Side-chain changes in a nanobody directed at a HEPN domain-containing protein

The site on this HEPN domain-containing protein poses a mixed chemical problem. Its helices and an adjoining loop present hydrophobic side chains among charged and polar ones, so a binder must cover the former while leaving the latter with water or a partner. All structures and binding effects described here are computed predictions, not measurements.

Target sequence: MDNPYERLAHAIILQAVKDYRKACKRLKCNPQSEAAHRYFISCQKFFLSEWFKEITDTDGEHLLKKLNEEVGRIDS

Starting nanobody (VHH) sequence: EVQLVESGGGLVQPGGSLRLSCAASGFTFRFGTSIGWVRRAPGKGEELVARLIIVLNTTYYADSVKGRFTISADISKNTAYLQMNSLRVEDTAVYYCARYQIDPRTGEDDIIWGQGTLVTVSS

The two are predicted to dock like this:
Amino acid sequence: MDNPYERLAHAIILQAVKDYRKACKRLKCNPQSEAAHRYFISCQKFFLSEWFKEITDTDGEHLLKKLNEEVGRIDS
Amino acid sequence: EVQLVESGGGLVQPGGSLRLSCAASGFTFRFGTSIGWVRRAPGKGEELVARLIIVLNTTYYADSVKGRFTISADISKNTAYLQMNSLRVEDTAVYYCARYQIDPRTGEDDIIWGQGTLVTVSS
């Protein structure tokens, strides 16, 4: 069943995942940057937010754990 | 109770080495943790000496200590370290460990500071 609200939520989550990957890459390149560090933290907050829980049944903490495993491996 | 406890400071001669430890209790260093070592010398402001972003396995060092200091963590022991080699008089300061983590329940930034450990480099 293709619900328009579910499609919008999915697109938002996919964009947040892309943004998190970019934030991680920037921080790896410039670990001294307080702006990059703060943005990295802000992207993490999205997945743990109450708003995230309202738009999807996906476990945000589990998704974030999986993303962290991925980004930790990419430049290793 | 969440705490960070620094140890390993002391008096050392120029050229010497010290290893600072920062033990965490009441939480783990896993999720989203960034560890920093900040020092404060008399008459000077705070200086970020080193940062470890655990999930990204990425480190930062201030130019003043690059090549001489090494930050690391032993996650199984909930402890972070700062290995300080080739110490100089200008490294004399109180060294603070800081942990940056997001509270998953509230989403607020959670910054925990230790009480500091004094490092004196003098002949």
């Amino acid at each position: 069943m293709d619900n328009p609200y579910e499609r919008l939520a999915h697109a938002i989550i996919l964009q947040a995942v892309k943004d998190y990957r970019k934030a991680c890459k920037r921080l790896k390149c410039n670990p001294q940057s307080e702006a990059a560090h703060r943005y990295f933290i802000s992207c993490q907050k999205f997945f743990l937010s109450e708003w995230f829980k309202e738009i999807t049944d996906t476990d945000g903490e589990h998704l974030l754990k999986k993303l962290n495993e991925e980004v930790g491996r990419i430049d290793s | 109770e969440v705490q960070l406890v620094e140890s390993g400071g002391g008096l050392v001669q120029p050229g010497g080495s010290l290893r600072l430890s920062c033990a965490a209790s009441g939480f783990t260093f896993r999720f989203g943790t960034s560890i920093g070592w900040v020092r404060r010398a008399p008459g000077k402001g705070e200086e970020l000496v080193a940062r470890l972003i655990i999930v990204l396995n990425t480190t930062y060092y201030a130019d003043s200590v690059k090549g001489r200091f090494t930050i690391s963590a032993d996650i199984s022991k909930n402890t972070a370290y700062l290995q300080m080699n080739s110490l100089r008089v200008e490294d004399t300061a109180v060294y603070y460990c800081a942990r940056y983590q997001i509270d998953p329940r509230t989403g607020e930034d959670d910054i925990i500071w230790g009480q500091g450990t004094l490092v004196t480099v003098s002949s």

Numbering is sequential along each chain and follows no antibody scheme. Every change is made in the binder, and each candidate derives from the current lead, the best design so far. Initially, binding loop CDR1 meets target His37, Leu64 and Lys65, CDR2 covers the region around target Leu27, Pro31 and Phe40, and CDR3 lies along the target helix bearing His37 and Lys45.

The first candidate changes Arg51 to Thr and Thr58 to Asp in CDR2. Arg51 hydrogen-bonds to the target Pro31 backbone, pairs with Glu34 and rests against His37, while Thr58 touches target Pro31. Compared with the starting design, the pair produces looser predicted binding. No reliable pose emerges, but threonine probably cannot replace arginine's reach and charge.

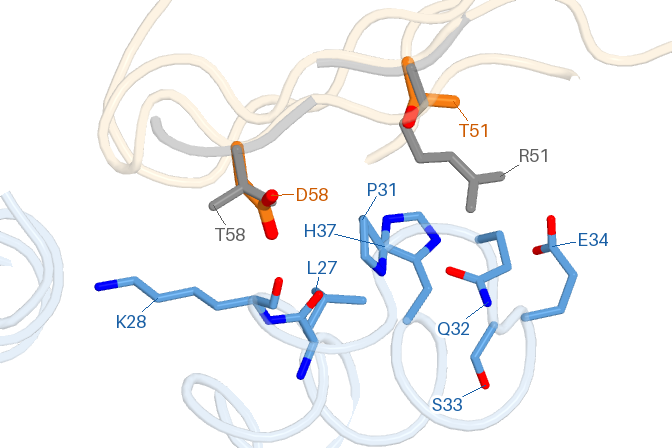
Arg51 to Thr and Thr58 to Asp, overlaid on the earlier pose, with old side chains gray, new ones orange, and target residues including Pro31, Glu34 and His37 blue. Only one of the repeated predictions is pictured each time, with dashes for its possible hydrogen bonds; the discussion ignores those that don't recur across predictions.

Pro104 to Lys replaces a CDR3 residue that only grazes target Leu48. The predicted effect is favorable, and this candidate becomes the current lead. Lys104 forms a salt bridge with target Glu61, suggesting that the long cationic chain reaches a partner unavailable to proline.

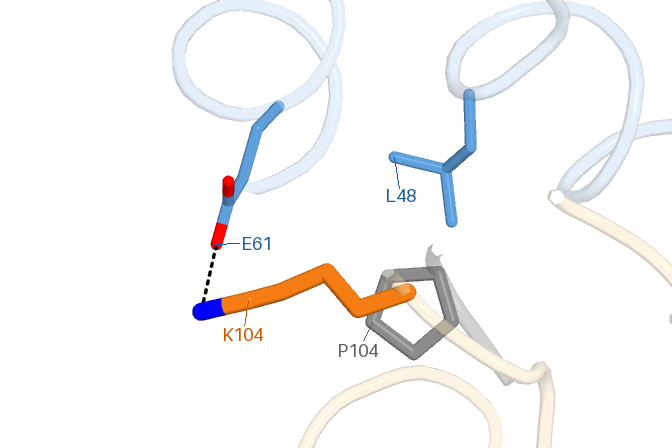
Pro104 to Lys, with target Leu48 and Glu61.

Val55 to Gln and Leu56 to Tyr alter CDR2, where Val55 contacts target Phe40 and Asn68, and Leu56 sits among target Cys24, Leu27, Lys28, Phe40 and Val71. This set is predicted to underperform the current lead by a wide margin. Its placement is uncertain, though larger, more polar groups plausibly suit this mostly hydrophobic patch poorly.

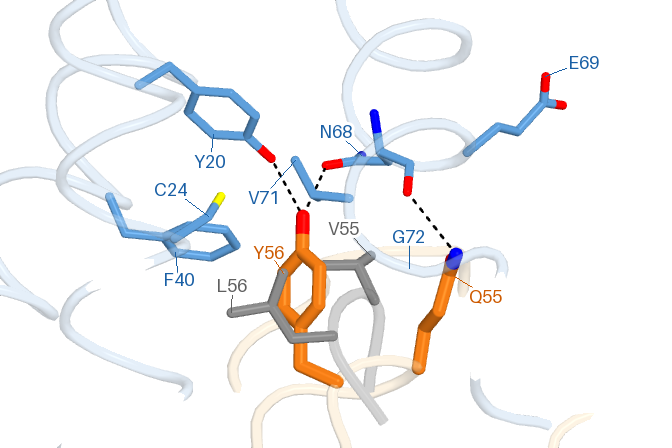
Val55 to Gln and Leu56 to Tyr, with target Cys24, Phe40, Asn68 and Val71.

Ser34 to Thr, in CDR1, accompanies Thr58 to Val. The serine hydrogen-bonds to target His37, and Thr58 lies against target Pro31. Put simply, the binder is expected to stick far less tightly. Without a dependable pose, crowding at position 34 and loss of the hydroxyl at 58 both remain possible causes.

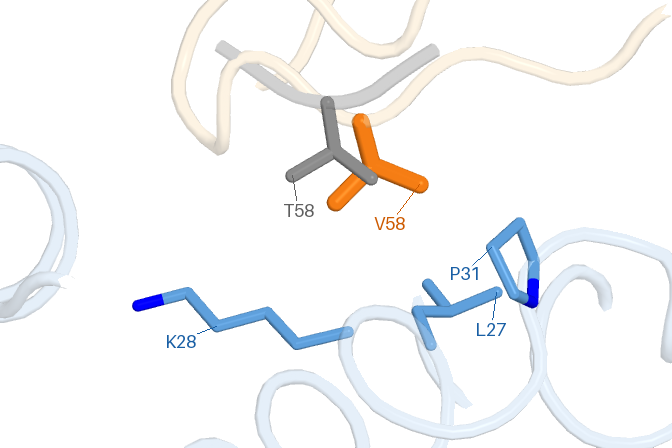
Thr58 to Val, with target Leu27, Lys28 and Pro31.

Ser34 to Phe and Thr58 to Ile replace the same partners of target His37 and Pro31. Relative to the current lead, they produce much looser predicted binding. The geometry is unresolved; a phenyl ring may not fit where serine does, although the isoleucine could also contribute.

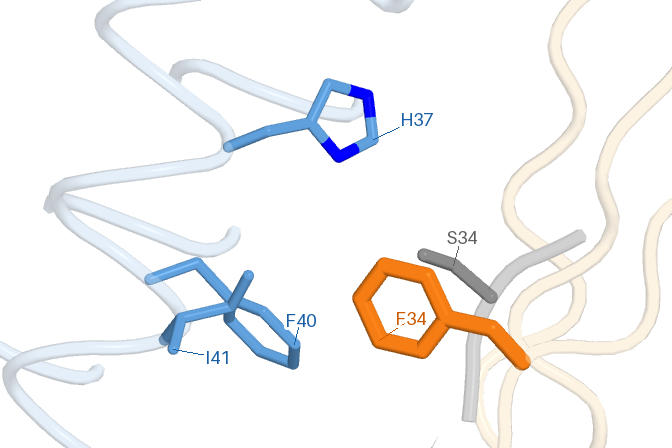
Ser34 to Phe, with target His37, Phe40 and Ile41.

Tyr100 to Gln exchanges a CDR3 ring that leans on target His37. The computed effect is strongly unfavorable. No clear binding mode results, and the ring may be supporting the histidine contact or the loop's shape in this design.

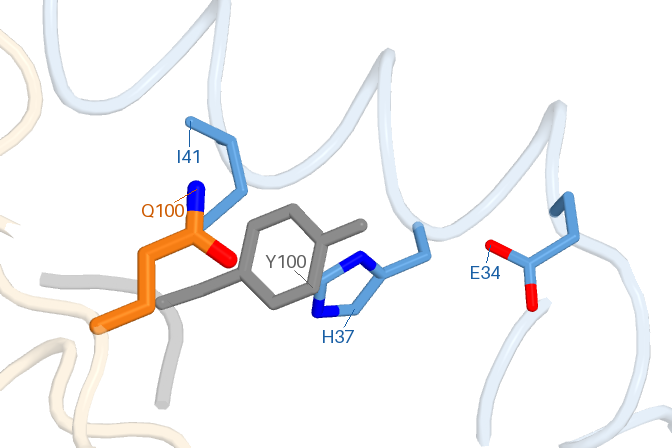
Tyr100 to Gln, with target Glu34, His37 and Ile41.

Arg51 to Lys is paired with Gly107 to Val in CDR3. The arginine engages target Pro31, Glu34 and His37, while the glycine brushes target Lys45 and Leu48. The candidate roughly matches the current lead in predicted binding and is not kept. Lys51 retains the backbone hydrogen bond and adds one to target His37, perhaps offsetting the missing salt bridge. Val107 finds no steady partner, and binder Ser34 loses its packing against that histidine.

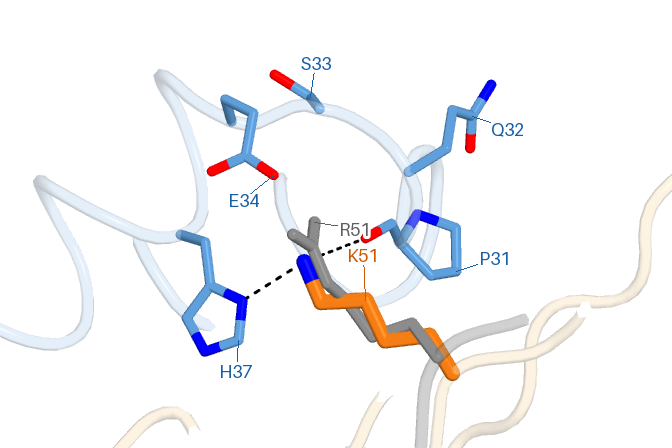
Arg51 to Lys, with target Pro31, Glu34 and His37.

Leu56 to Phe changes the residue nestled among target Cys24, Leu27, Lys28, Phe40 and Val71. The binder is predicted to hold the target less tightly. Its new contacts are uncertain, but since phenylalanine is also hydrophobic, size or shape is the likely difficulty.

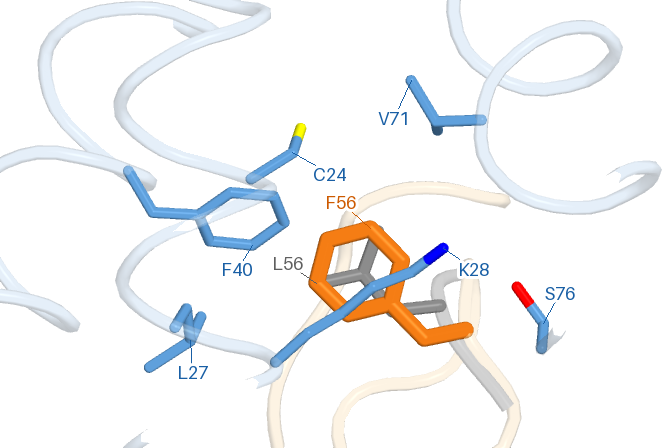
Leu56 to Phe, with target Cys24, Leu27, Phe40 and Val71.

Tyr100 to Glu and Lys104 to Ile replace the ring against target His37 and the charge paired with target Glu61. Modelled binding is looser than for the current lead. No pose is well defined; isoleucine cannot form the salt bridge, but either change could be responsible.

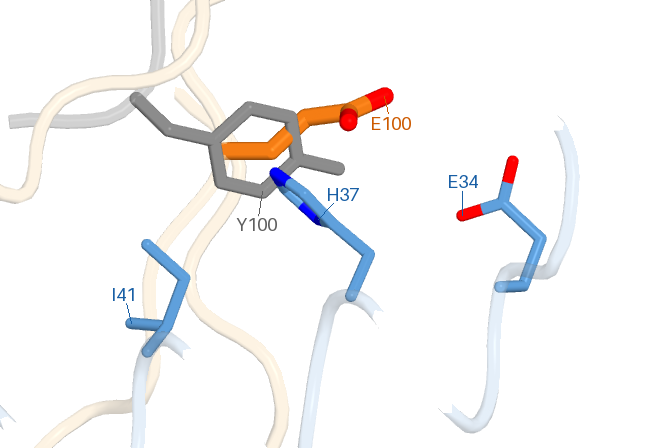
Tyr100 to Glu, with target Glu34, His37 and Ile41.

Leu52 to Phe alters a CDR2 residue without steady target contact, and Ile102 to Val shortens a CDR3 residue touching target Lys45 and Leu48. The prediction is favorable, and both changes are carried forward. Phe52 likewise has no steady contact, while Val102 additionally reaches target Gln44. Binder Gly32 gains a backbone hydrogen bond to that glutamine and binder Asp110 pairs with target Lys45, although Leu56 loses target Phe40. A modest reseating of the loops may explain the gain.

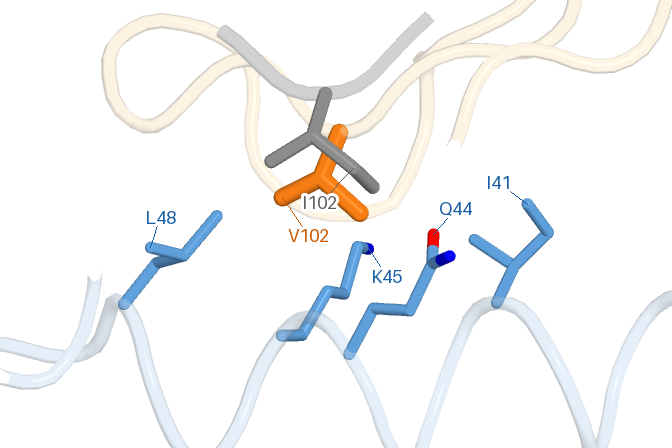
Ile102 to Val, with target Gln44, Lys45 and Leu48.

Gly107 to Ser and Asp109 to Gln affect CDR3 residues that now lack steady target contacts. Essentially no effect on binding is predicted, and the current lead stays. A backbone hydrogen bond links Ser107 to target Lys45, possibly balancing the lost contacts of binder Phe31 and Gly32 with target Asn68 and Gln44, respectively.

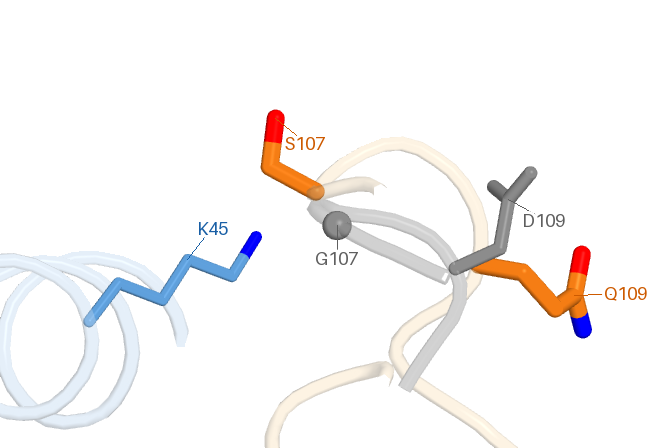
Gly107 to Ser and Asp109 to Gln, with target Lys45.

Val55 to Tyr enlarges the side chain beside target Phe40 and Asn68. In predicted binding, this candidate falls far behind the current lead. It cannot be placed reliably, consistent with too little room for an aromatic ring.

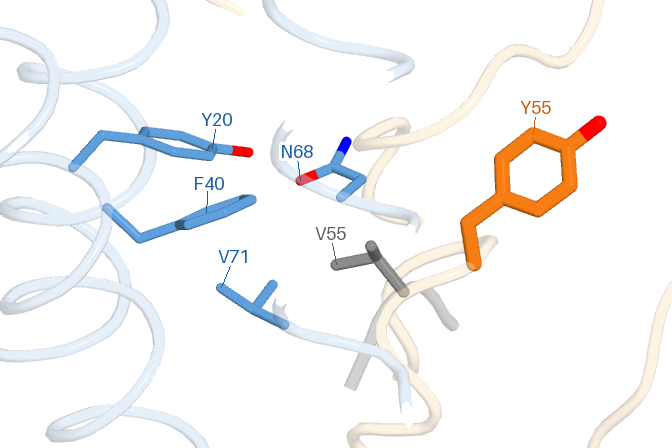
Val55 to Tyr, with target Tyr20, Phe40, Asn68 and Val71.

Tyr100 to Asn comes with the reversal of Val102 to Ile. The tyrosine now contacts target His37 and Ile41, and the valine target Gln44, Lys45 and Leu48. The binder is expected to stick much less tightly. With no settled pose, lost ring packing and renewed bulk at 102 are plausible but inseparable causes.

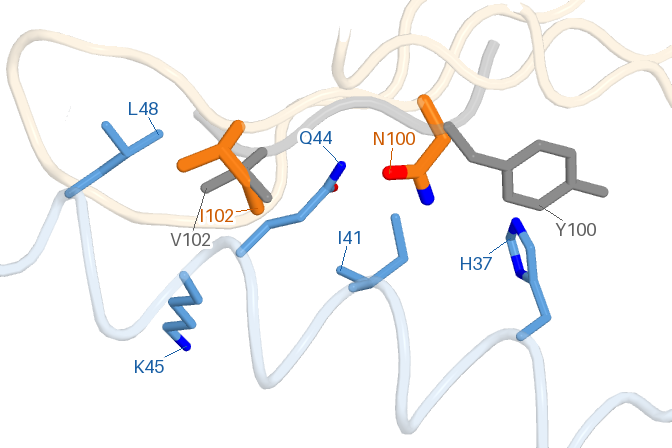
Tyr100 to Asn and Val102 to Ile, with target His37, Ile41, Gln44, Lys45 and Leu48.

Gly32 to Arg and Thr58 to Trp replace the CDR1 residue whose backbone bonds to target Gln44 and the CDR2 residue on target Pro31. Together they produce far looser computed binding than the current lead. The arrangement is uncertain, and either bulky side chain might obstruct close approach.

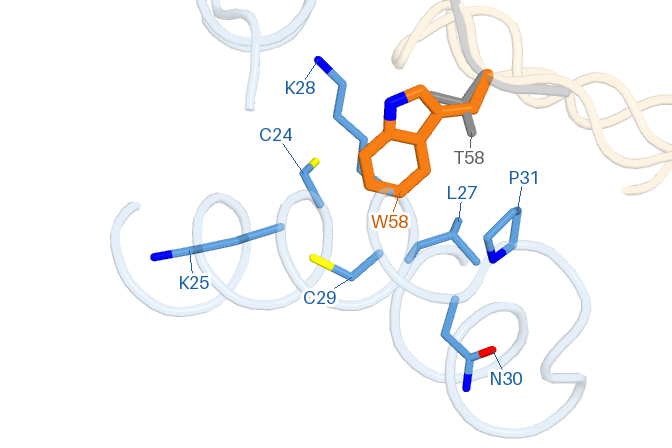
Thr58 to Trp, overlaid on the earlier pose, with target Leu27, Lys28 and Pro31.

Gly32 to Leu and Gly107 to Glu add side chains to the partner of target Gln44 and to a position without steady contact. The predicted effect is favorable, and both enter the current lead. Leu32 has no steady partner, whereas Glu107 touches target Ser49 and hydrogen-bonds to the target Glu50 backbone despite their like charges. Binder Phe31 shifts from target Asn68 to target Leu48 and Leu64, and the binder's own framework Leu48 meets target Gln32. These gains apparently outweigh packing lost by binder Ser34 and Val102.

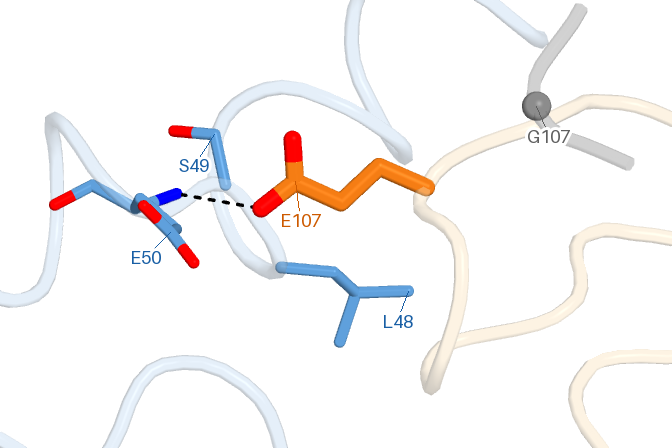
Gly107 to Glu, with the earlier binder overlaid on the new pose beside target Leu48, Ser49 and Glu50.

Arg51 to Ala truncates the side chain spanning target Pro31, Glu34 and His37. The candidate is predicted to underperform the current lead severely. No trustworthy pose remains, and this isolated change suggests that a long, cationic hydrogen-bond donor matters here.

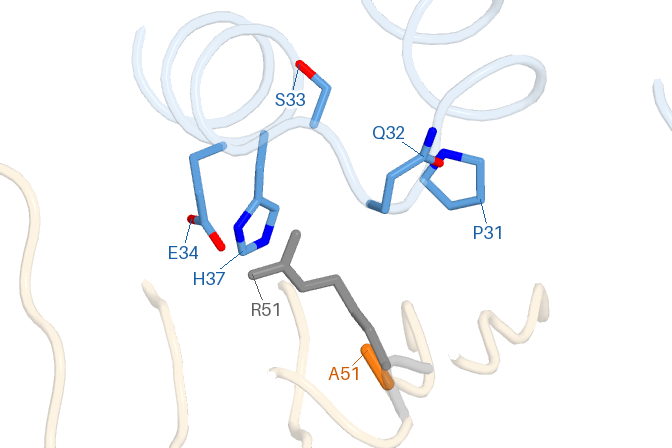
Arg51 to Ala, overlaid on the earlier pose, with target Pro31, Glu34 and His37.

Arg51 to Thr and Leu56 to Trp alter that same polar network and the contact with the patch around target Leu27 and Phe40. In short, the modelled binder holds far less tightly. Its contacts are unresolved, but lost reach at 51 and excess bulk at 56 would both agree with the single changes.

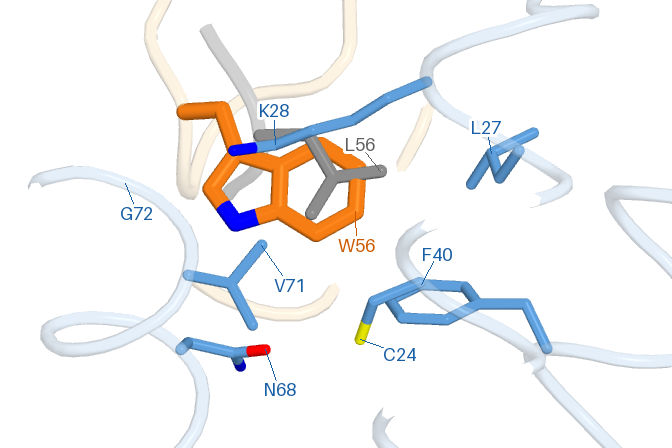
Leu56 to Trp, with target Cys24, Leu27, Phe40 and Val71.

Val55 to Ala and Tyr100 to Glu replace the valine against target Phe40 and Asn68 and the ring against target His37. They produce tighter predicted binding, and this candidate becomes the current lead. Ala55 only skims the valine's partners, and Glu100 still contacts target His37, though near the like-charged Glu34. Binder Arg30 gains a salt bridge to target Glu61 and binder Ser34 regains packing on target His37, while binder Phe31 and Arg51 lose some packing. The local contacts do not explain the gain. Since Glu100 also appears in a poorer candidate, its effect may depend on its surroundings, including the smaller residue at 55.

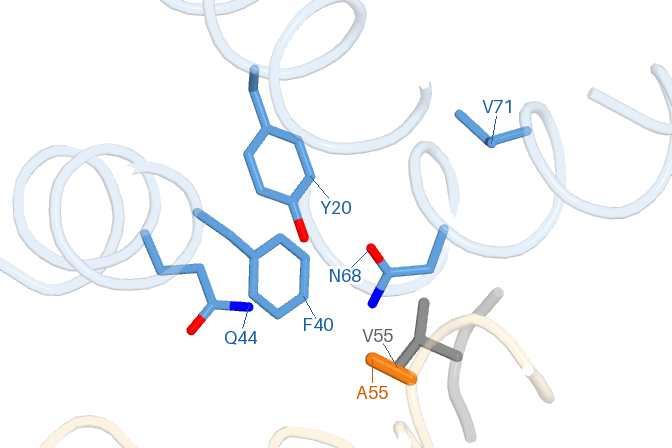
Val55 to Ala, with target Phe40 and Asn68.

Ser34 to Ile and Thr58 to Val change the hydrogen-bond partner of target His37 and the neighbor of target Pro31. The computed effect is strongly unfavorable. Ile34 touches the histidine without bonding to it, and Val58 contacts target Lys28 and Pro31. Although binder Glu100 gains a hydrogen bond to target His37, binder Arg51 and Ile53 lose their hold on target Pro31, suggesting a poorer fit against the target loop.

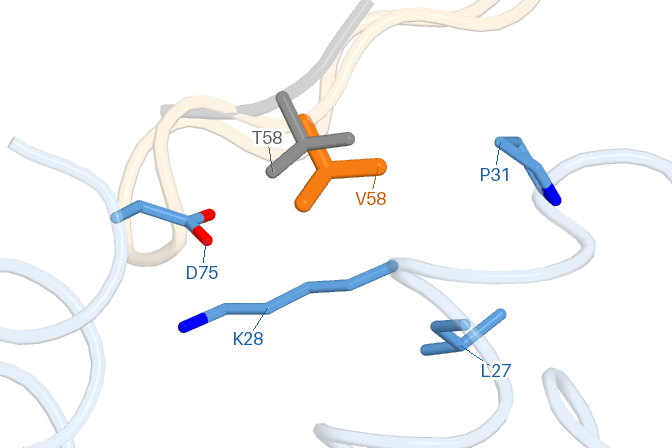
Thr58 to Val, with target Leu27, Lys28 and Pro31.

The best design overall combines Gly32 to Leu, Leu52 to Phe, Val55 to Ala, Tyr100 to Glu, Ile102 to Val, Pro104 to Lys and Gly107 to Glu. It is predicted to bind far better than the starting design, with moderate confidence in the modelled interface.

Final sequence: EVQLVESGGGLVQPGGSLRLSCAASGFTFRFLTSIGWVRRAPGKGEELVARFIIALNTTYYADSVKGRFTISADISKNTAYLQMNSLRVEDTAVYYCAREQVDKRTEEDDIIWGQGTLVTVSS

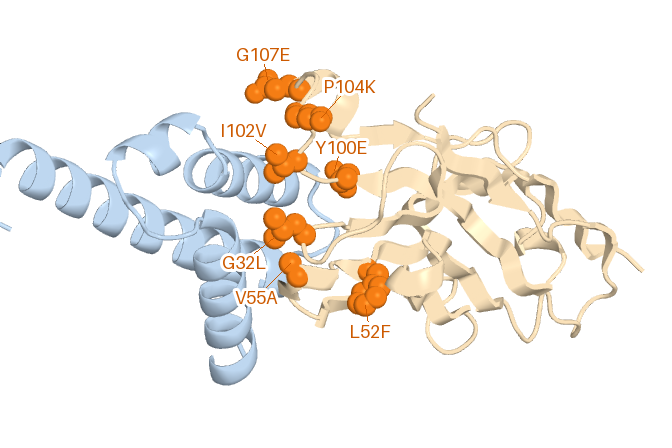
The final complex, with the target pale blue, the binder pale orange and side chains that differ from the start as orange spheres.

For this target, the predictions favor an aliphatic CDR2 surface, with binder Ile53 and Leu56 against target Leu27 and Phe40, and a small residue at 55. They favor a long cationic donor at 51, supported by Thr58 and Tyr60 around target Pro31, and serine at 34 beside target His37. In CDR3, compact Val102 covers target Gln44, Lys45 and Leu48. Complementary charges complete the interface, binder Arg30 with target Glu61 and binder Asp110 with target Lys45. Lys104 and Glu107 arrive with predicted gains, but their contacts do not persist in the final model.

The predictions disfavor aromatic residues at binder positions 55 and 56, short side chains at 51, and enlarging Ser34 while making 58 hydrophobic, two changes never tested apart. Replacing Tyr100 calls for caution, since it is favored only as glutamate introduced together with Ala55.